The target is the ribonuclease VapC from the TACK group.

Target sequence: MPVRRESTIFVDTSAFYALEVESDVNHEAAREFLKELREGRYGTLLTTDYVLDETLTPLRLRYGVRAALEFLEKLRESASIRVVWVDEVVFEKALEYFERDEGRRWSFTDCTSFAVMELLGVEHAFAFDEDFERAGFARHP

Starting minibinder sequence: RRVLERFRRRFKKALKENPELVLVYLAIEQGELIASLRRRGSSKKELIWADLDSEDPSDDDIEEIVKAILAER

Structure prediction before any mutation:
Amino acid sequence: MPVRRESTIFVDTSAFYALEVESDVNHEAAREFLKELREGRYGTLLTTDYVLDETLTPLRLRYGVRAALEFLEKLRESASIRVVWVDEVVFEKALEYFERDEGRRWSFTDCTSFAVMELLGVEHAFAFDEDFERAGFARHP
Amino acid sequence: RRVLERFRRRFKKALKENPELVLVYLAIEQGELIASLRRRGSSKKELIWADLDSEDPSDDDIEEIVKAILAER
């Protein structure tokens, strides 16, 4: 049974949205960085069900349910993206991030992302949200 | 869920023989086992993936996968 050490990069809501929405100010930057991801520079892609929830909602509200479901279908058909479902262990770790009070205004979804990244040792994030840097991760592009 | 607990129990047993290693996180997603380990005294995580051939692997398969993960390190 083969086991693998594979690097991975976390994909945030802001990156998914920037890729899906042509009018997003970060659209071109996201597309350019996607080229590096396709070359395998950071390994495979990782996200969570909480990030998908946060992505689907504005796509549905702004562009309709069909657009949101098309995004999800594309994601599910990709062989290079893994979705971690937030379990109790991740949730409790996320609460530790959420409780920090140093002028931070992290959403709970961001805290679950930081928790997954910490627990798995994932250092890189594809995100346009500056809070990933504030949490100590390497944000790209 | 029941398969994940069988993996967790086998890791616990195997790690008694490797006291310098700590299992940080274990999950099964989309037919893959995800294992995050660290050495005691280090914050650096080692992320290891293993494909599962079945939704209900045998006890022998579980043991083989756990041993392979620990040997890969």
């Amino acid at each position: 049974m083969p086991v693998r050490r594979e690097s991975t990069i976390f994909v945030d809501t802001s990156a998914f949205y920037a890729l899906e929405v042509e009018s997003d100010v970060n659209h071109e930057a996201a597309r350019e960085f996607l080229k590096e991801l396709r070359e395998g520079r950071y390994g495979t892609l990782l996200t969570t069900d909480y990030v998908l929830d946060e992505t689907l909602t504005p796509l549905r509200l702004r562009y309709g349910v069909r657009a949101a479901l098309e995004f999800l279908e594309k994601l599910r058909e990709s062989a290079s993206i893994r979705v971690v479902w937030v379990d109790e262990v991740v949730f409790e770790k996320a609460l530790e991030y959420f409780e920090r009070d140093e002028g931070r205004r992290w959403s709970f979804t961001d805290c679950t992302s930081f928790a997954v990244m910490e627990l798995l040792g994932v250092e890189h994030a594809f995100a346009f949200d500056e809070d990933f840097e504030r949490a100590g991760f390497a944000r790209h592009p | 869920r029941r398969v994940l607990e069988r993996f967790r129990r086998r890791f616990k047993k195997a790690l008694k023989e490797n006291p310098e290693l700590v299992l940080v996180y274990l999950a099964i997603e989309q037919g893959e086992l995800i294992a995050s380990l660290r050495r005691r005294g280090s914050s650096k995580k080692e992320l290891i993936w293993a494909d599962l051939d079945s939704e209900d692997p045998s006890d022998d398969d579980i043991e083989e996968i756990v041993k392979a993960i620990l040997a890969e390190r």

All structures and outcomes described here are predicted by computation, and none has been checked by experiment.

## Variant 1: strands 1 and 3

Mutating the binder from E to V at position 29, L to W at 47, A to I at 50 and D to E at 51 is predicted to diminish binding sharply. In the starting design, the first baseline, E29 hydrogen-bonds to the backbone of target W85, L47 rests against target L120, A50 grazes the target's N-terminus and D51 forms a salt bridge with target R4. Tryptophan may be too bulky at 47, but the variant cannot be placed reliably, so the cause is uncertain.

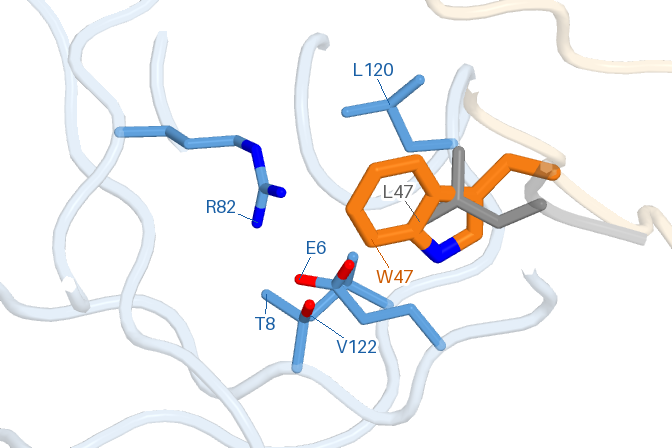
L to W at position 47 near target E6, T8 and L120, with the old side chain gray, the new one orange and target residues blue. Only one of the repeated predictions is pictured each time, with dashes for its possible hydrogen bonds; only those that persist from model to model count as bonds in the text.

## Variant 2: the binder's C-terminal end

With A to L at position 68 and R to Q at 73, predicted affinity is essentially unchanged. In helix 2, the longer L68 reaches target P2 as well as V3, while Q73 removes a positive charge beside target R5. Small losses elsewhere, including binder K45's contact with target L120, may offset these gains.

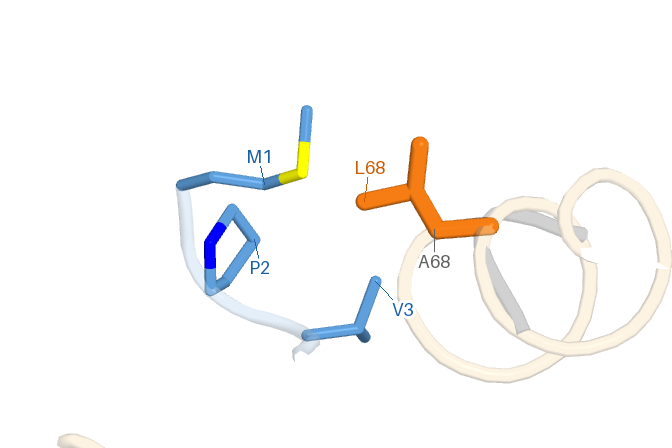
A to L at position 68, beside target M1, P2 and V3.

## Variant 3: across the three strands

The combination of Y to F at position 25, E to R at 29, S to A at 36 and L to Q at 47 is expected to hurt badly. No dependable complex emerges. The mutations remove the hydroxyls of Y25 and S36, which hydrogen-bond to target D87 and the L119 backbone respectively, reverse the charge at 29 and put a polar group by target L120. Any of these could contribute.

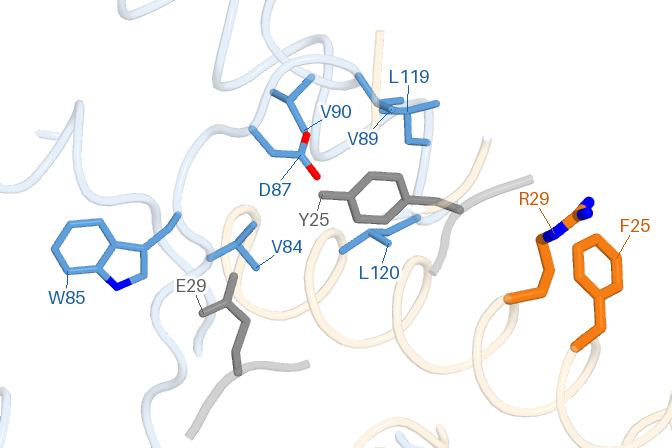
Y to F at position 25 and E to R at 29, overlaid on the baseline pose near target W85, D87 and L119.

## Variant 4: positions 29, 46, 49 and 72

Changing E to Q at position 29, E to A at 46, W to F at 49 and E to L at 72 is predicted to boost binding, and this variant becomes the baseline. Q29 keeps the hydrogen bond to the backbone of target W85. A46 gives up a salt bridge but still touches target R5. F49 loses tryptophan's hydrogen bond to target E6, yet stays against E6 and R82 and keeps its backbone pairing with R4. L72 offers a nonpolar surface to target V3 and R4.

Binder L47 also gains a backbone hydrogen bond with target E6, and I48 meets target R5. Closer pairing of strand 3 with the target's N-terminal strand may explain the gain, though no single mutation can be credited.

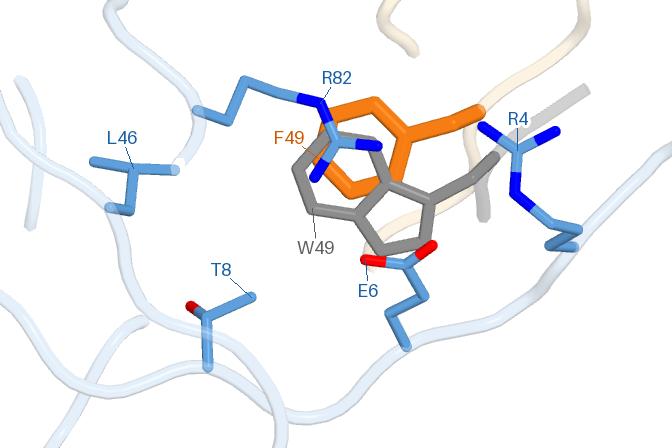
W to F at position 49, among target R4, E6, T8, L46 and R82.

## Variant 5: strand 2 and helix 2

Predicted affinity is much lower with S to L at position 36 and L to Y at 72. Leucine cannot reproduce serine's hydrogen bond to the backbone of target L119, and tyrosine may crowd target V3 and R4. Without a credible pose, both explanations remain tentative.

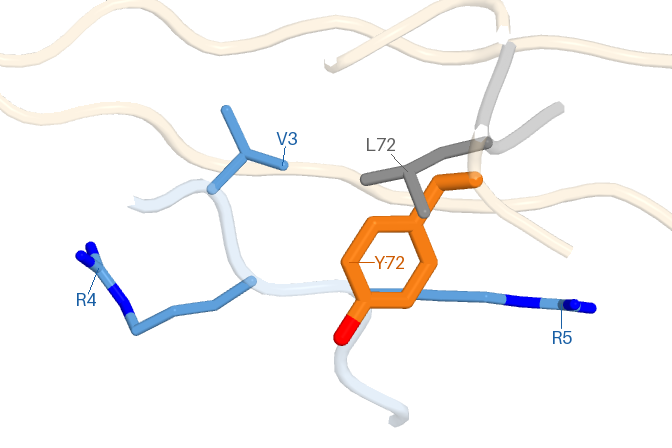
L to Y at position 72, near target V3, R4 and R5.

## Variant 6: positions 29, 32, 47 and 48

Introducing Q to Y at position 29, E to D at 32, L to Y at 47 and I to P at 48 is expected to hurt severely. The binding mode becomes uncertain. Proline lacks a backbone NH and could distort strand 3 just where it pairs with the target. The tyrosines also add bulk near target W85 and L120, and aspartate shortens the reach toward target R4 and R82.

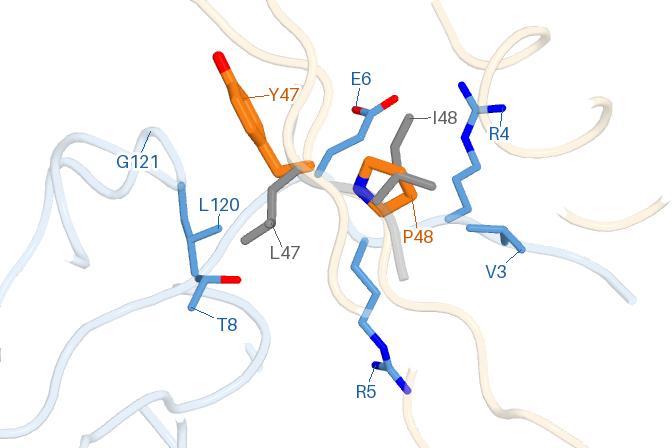
L to Y at position 47 and I to P at 48, near target R5, E6, T8 and L120.

## Variant 7: positions 29, 46, 51 and 72

Together, Q to L at position 29, A to D at 46, D to S at 51 and L to Q at 72 are predicted to diminish binding greatly. L29 has no polar group for the backbone of target W85, S51 cannot form a salt bridge with target R4, and Q72 is less suited to nonpolar target V3. D46 could attract target R5, but no trustworthy pose is available to show this.

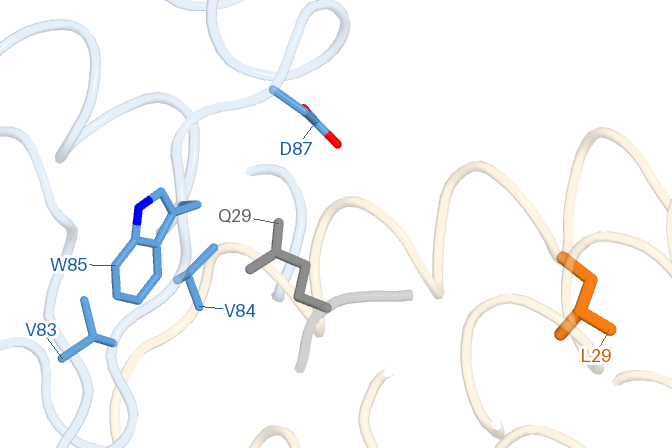
Q to L at position 29, overlaid on the baseline pose beside target V84 and W85.

## Variant 8: strands 1 and 2

Pairing Q to L at position 29 with S to V at 36 gives a far lower predicted affinity. The new side chains touch target V84 and L120 respectively, but the hydrogen bonds to the W85 and L119 backbones disappear. Binder Y25 also loses target D87, and binder V24 leaves target L119. Nonpolar contact seems a poor substitute for these polar anchors, although their separate contributions are unresolved.

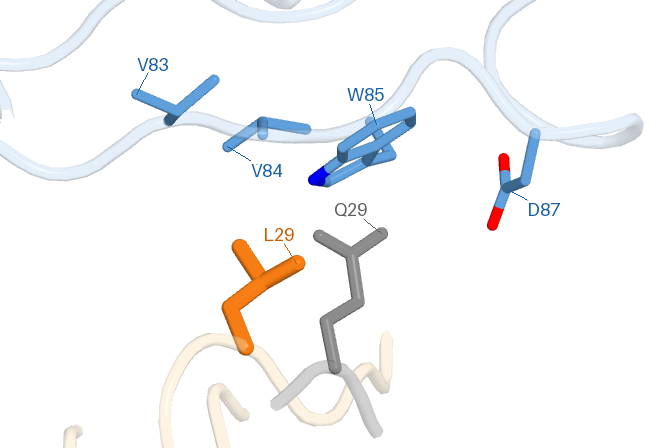
Q to L at position 29, with target V83, V84, W85 and D87.

## Variant 9: strand 1 and the following loop

Y to W at position 25, combined with Q to I at 30, is expected to hurt substantially. The variant finds no convincing placement. In the baseline, Q30 only brushes the target, whereas Y25 lies among target V89, V90, L119 and L120 and hydrogen-bonds to D87. A larger ring without the hydroxyl is therefore the likelier cause.

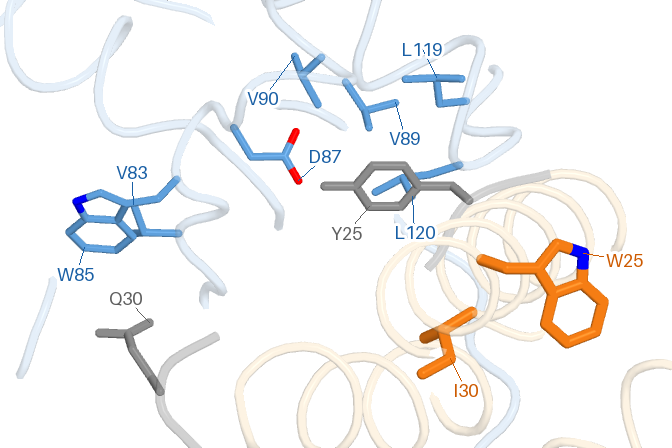
Y to W at position 25 and Q to I at 30, overlaid on the baseline pose near target W85, D87 and L119.

## Variant 10: positions 34, 47, 49 and 65

Predicted affinity is lower after I to T at position 34, L to T at 47, F to H at 49 and I to L at 65. T34 remains marginal, and L65 reaches target M1. T47 and H49 add hydrogen bonds to the target's L120 backbone and R82 respectively, but 47 loses its backbone pairing with target E6 and its contact with T8, while 49 no longer lies against E6. The new bonds apparently fail to compensate for a looser strand 3.

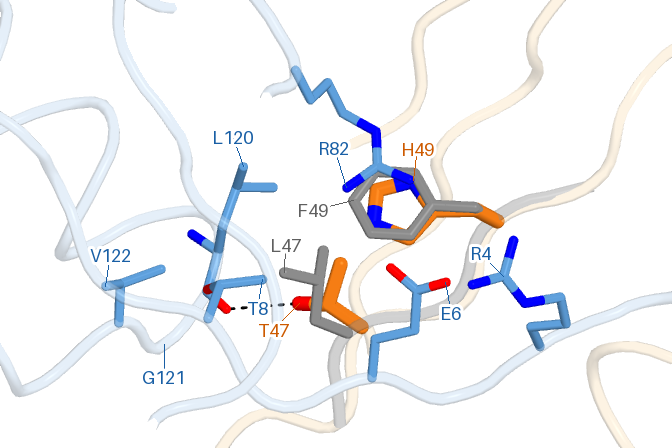
F to H at position 49 and L to T at 47, near target E6, T8, R82 and L120.

## Variant 11: positions 32 and 69

E to K at position 32 with I to V at 69 leaves predicted binding about where it was. On strand 2, salt bridges to target R4 and R82 give way to a like charge near R82, and binder D51 loses its own bridge to R4. V69, like isoleucine, only skims target V3. The contacts do not explain this tolerance, but the bridges appear dispensable here.

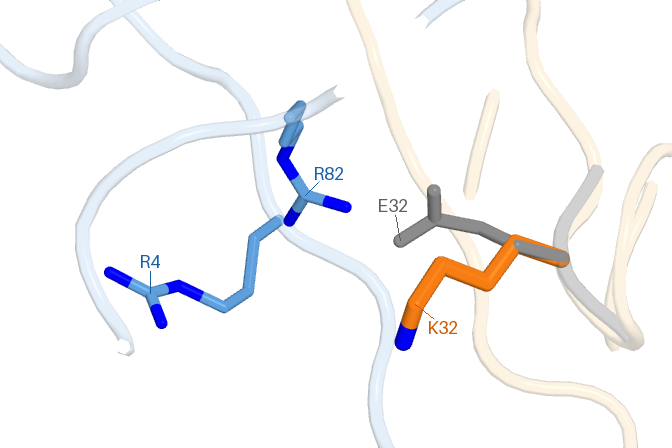
E to K at position 32, beside target R4 and R82.

## Variant 12: positions 69 and 73

Substituting I to E at position 69 and R to E at 73 is predicted to diminish binding markedly. E69 gains a salt bridge with target R5, but the backbone hydrogen bond from 73 to R5 is lost. Binder A68 and L72 both leave target V3, suggesting that helix 2 shifts at the expense of its nonpolar contacts.

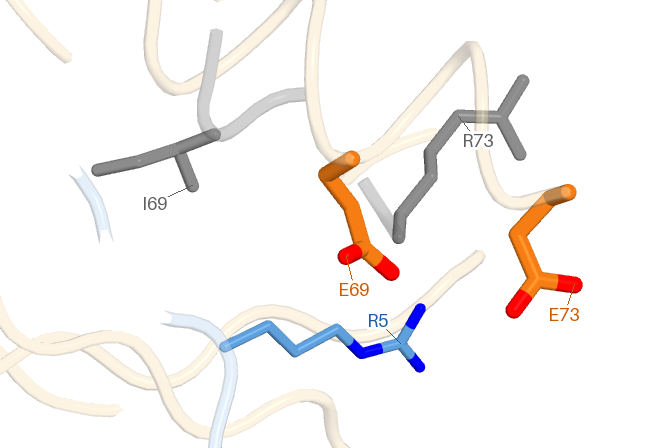
I to E at position 69 and R to E at 73 near target R5, with the baseline binder overlaid on the new pose.

## Variant 13: positions 25 and 73

Y to V at position 25 and R to Y at 73 are together expected to hurt considerably. Of tyrosine's partners on the target, V25 retains only L120, and binder Q29 switches from the backbone of target W85 to that of V83. Y73 makes no lasting contact. Vacating the nonpolar patch and losing target D87 probably account for much of the decline.

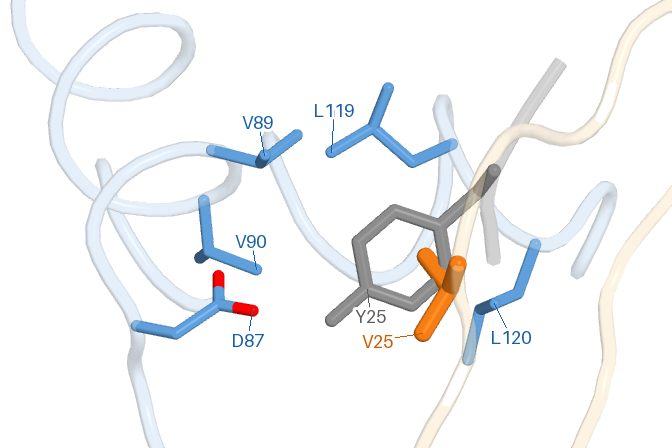
Y to V at position 25, with target D87, V89, V90, L119 and L120.

## Variant 14: a loop and helix 2

Neither help nor harm is expected from D to E at position 53 with A to V at 68. The loop residue loses only a glancing contact with target M1, and V68 meets target V3 as alanine does, suggesting room for a larger nonpolar group.

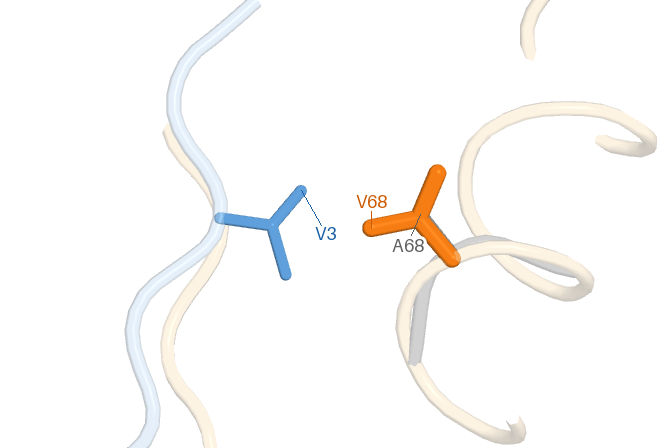
A to V at position 68, beside target V3.

## Variant 15: the chain termini

Predicted affinity is higher with R to S at position 1 and R to A at 73, making this the new baseline. Position 1 has no persistent target contact before or after. A73 loses the backbone hydrogen bond to target R5, while binder L72 gains contact with that residue. Less positive charge may suit the arginine-rich target strand, but glutamine at 73 brings no net gain in variant 2, so charge at that position is at most a partial explanation.

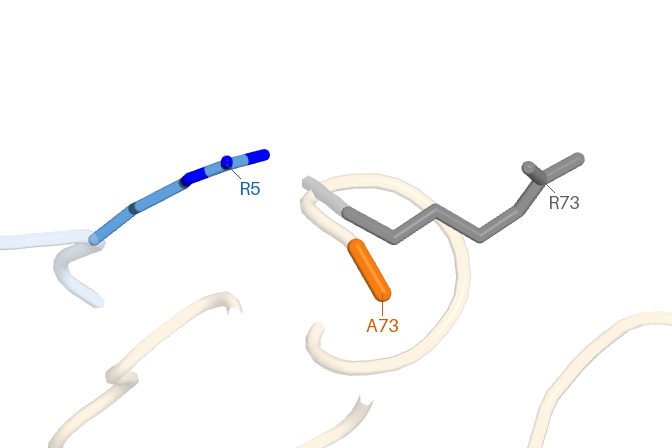
R to A at position 73, beside target R5.

## Variant 16: positions 32, 34, 48 and 61

The set of E to D at position 32, I to F at 34, I to M at 48 and D to T at 61 is predicted to diminish binding steeply. No reliable pose is found. Position 61 lies off the interface, and variant 11 tolerates losing the salt bridges at 32. F34 might crowd target V84 and L120, or M48 might fit less well against target R5, but neither is isolated.

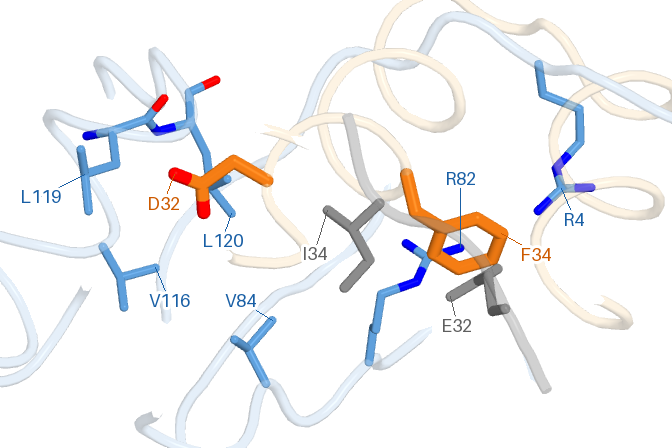
E to D at position 32 and I to F at 34, overlaid on the baseline pose near target R4, R82, V84 and L120.

## Variant 17: helices 1 and 2

V to A at position 3 and K to Q at 67 make no appreciable difference to predicted affinity. Neither binder position engages the target consistently, before or after mutation.

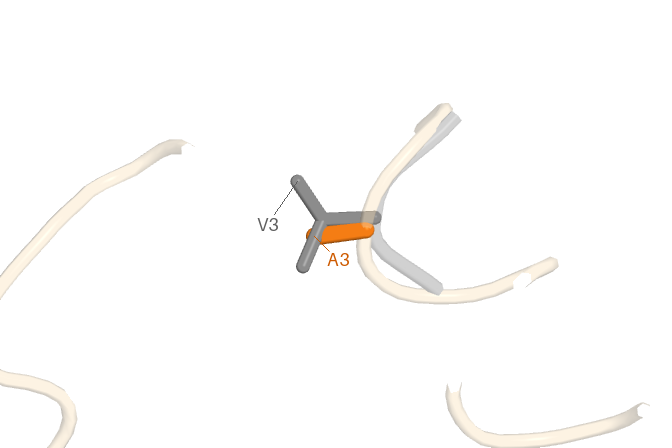
V to A at position 3, with no target residue close enough to be drawn.

## What the predictions favor

The best design is variant 15, which carries the mutations of variant 4 together with S1 and A73. It has a confidently modelled interface and higher predicted affinity than the start.

Final sequence: SRVLERFRRRFKKALKENPELVLVYLAIQQGELIASLRRRGSSKKALIFADLDSEDPSDDDIEEIVKAILALA

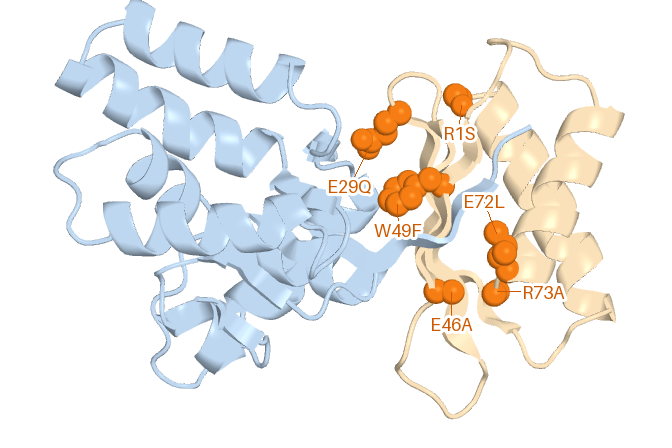
The final complex, with the target pale blue, the binder pale orange and side chains that differ from the start as orange spheres.

On one side of the interface, the predictions favor tyrosine at binder position 25, covering target V89, V90, L119 and L120 while hydrogen-bonding to D87. They also favor polar side chains that reach the target backbone: Q29 for W85 and the small S36 for L119. Binder K45 adds a bond to the backbone of target E118.

On the other side, binder L47, F49 and D51 pair through their backbones with target E6, R4 and P2, with leucine and phenylalanine supplying nonpolar contact. Helix 2 covers target V3 with a nonpolar residue at 68, where several sizes are tolerated, and leucine at 72. The salt bridges from 32 and 46 appear expendable, and the best design ends in a small, neutral residue at 73.

The changes to avoid are replacing Y25, putting nonpolar residues at 29 and 36, placing bulky or polar groups at 47, inserting proline into strand 3, and acidifying 69 and 73 together. Because every variant combines mutations, these preferences are inferences rather than isolated effects.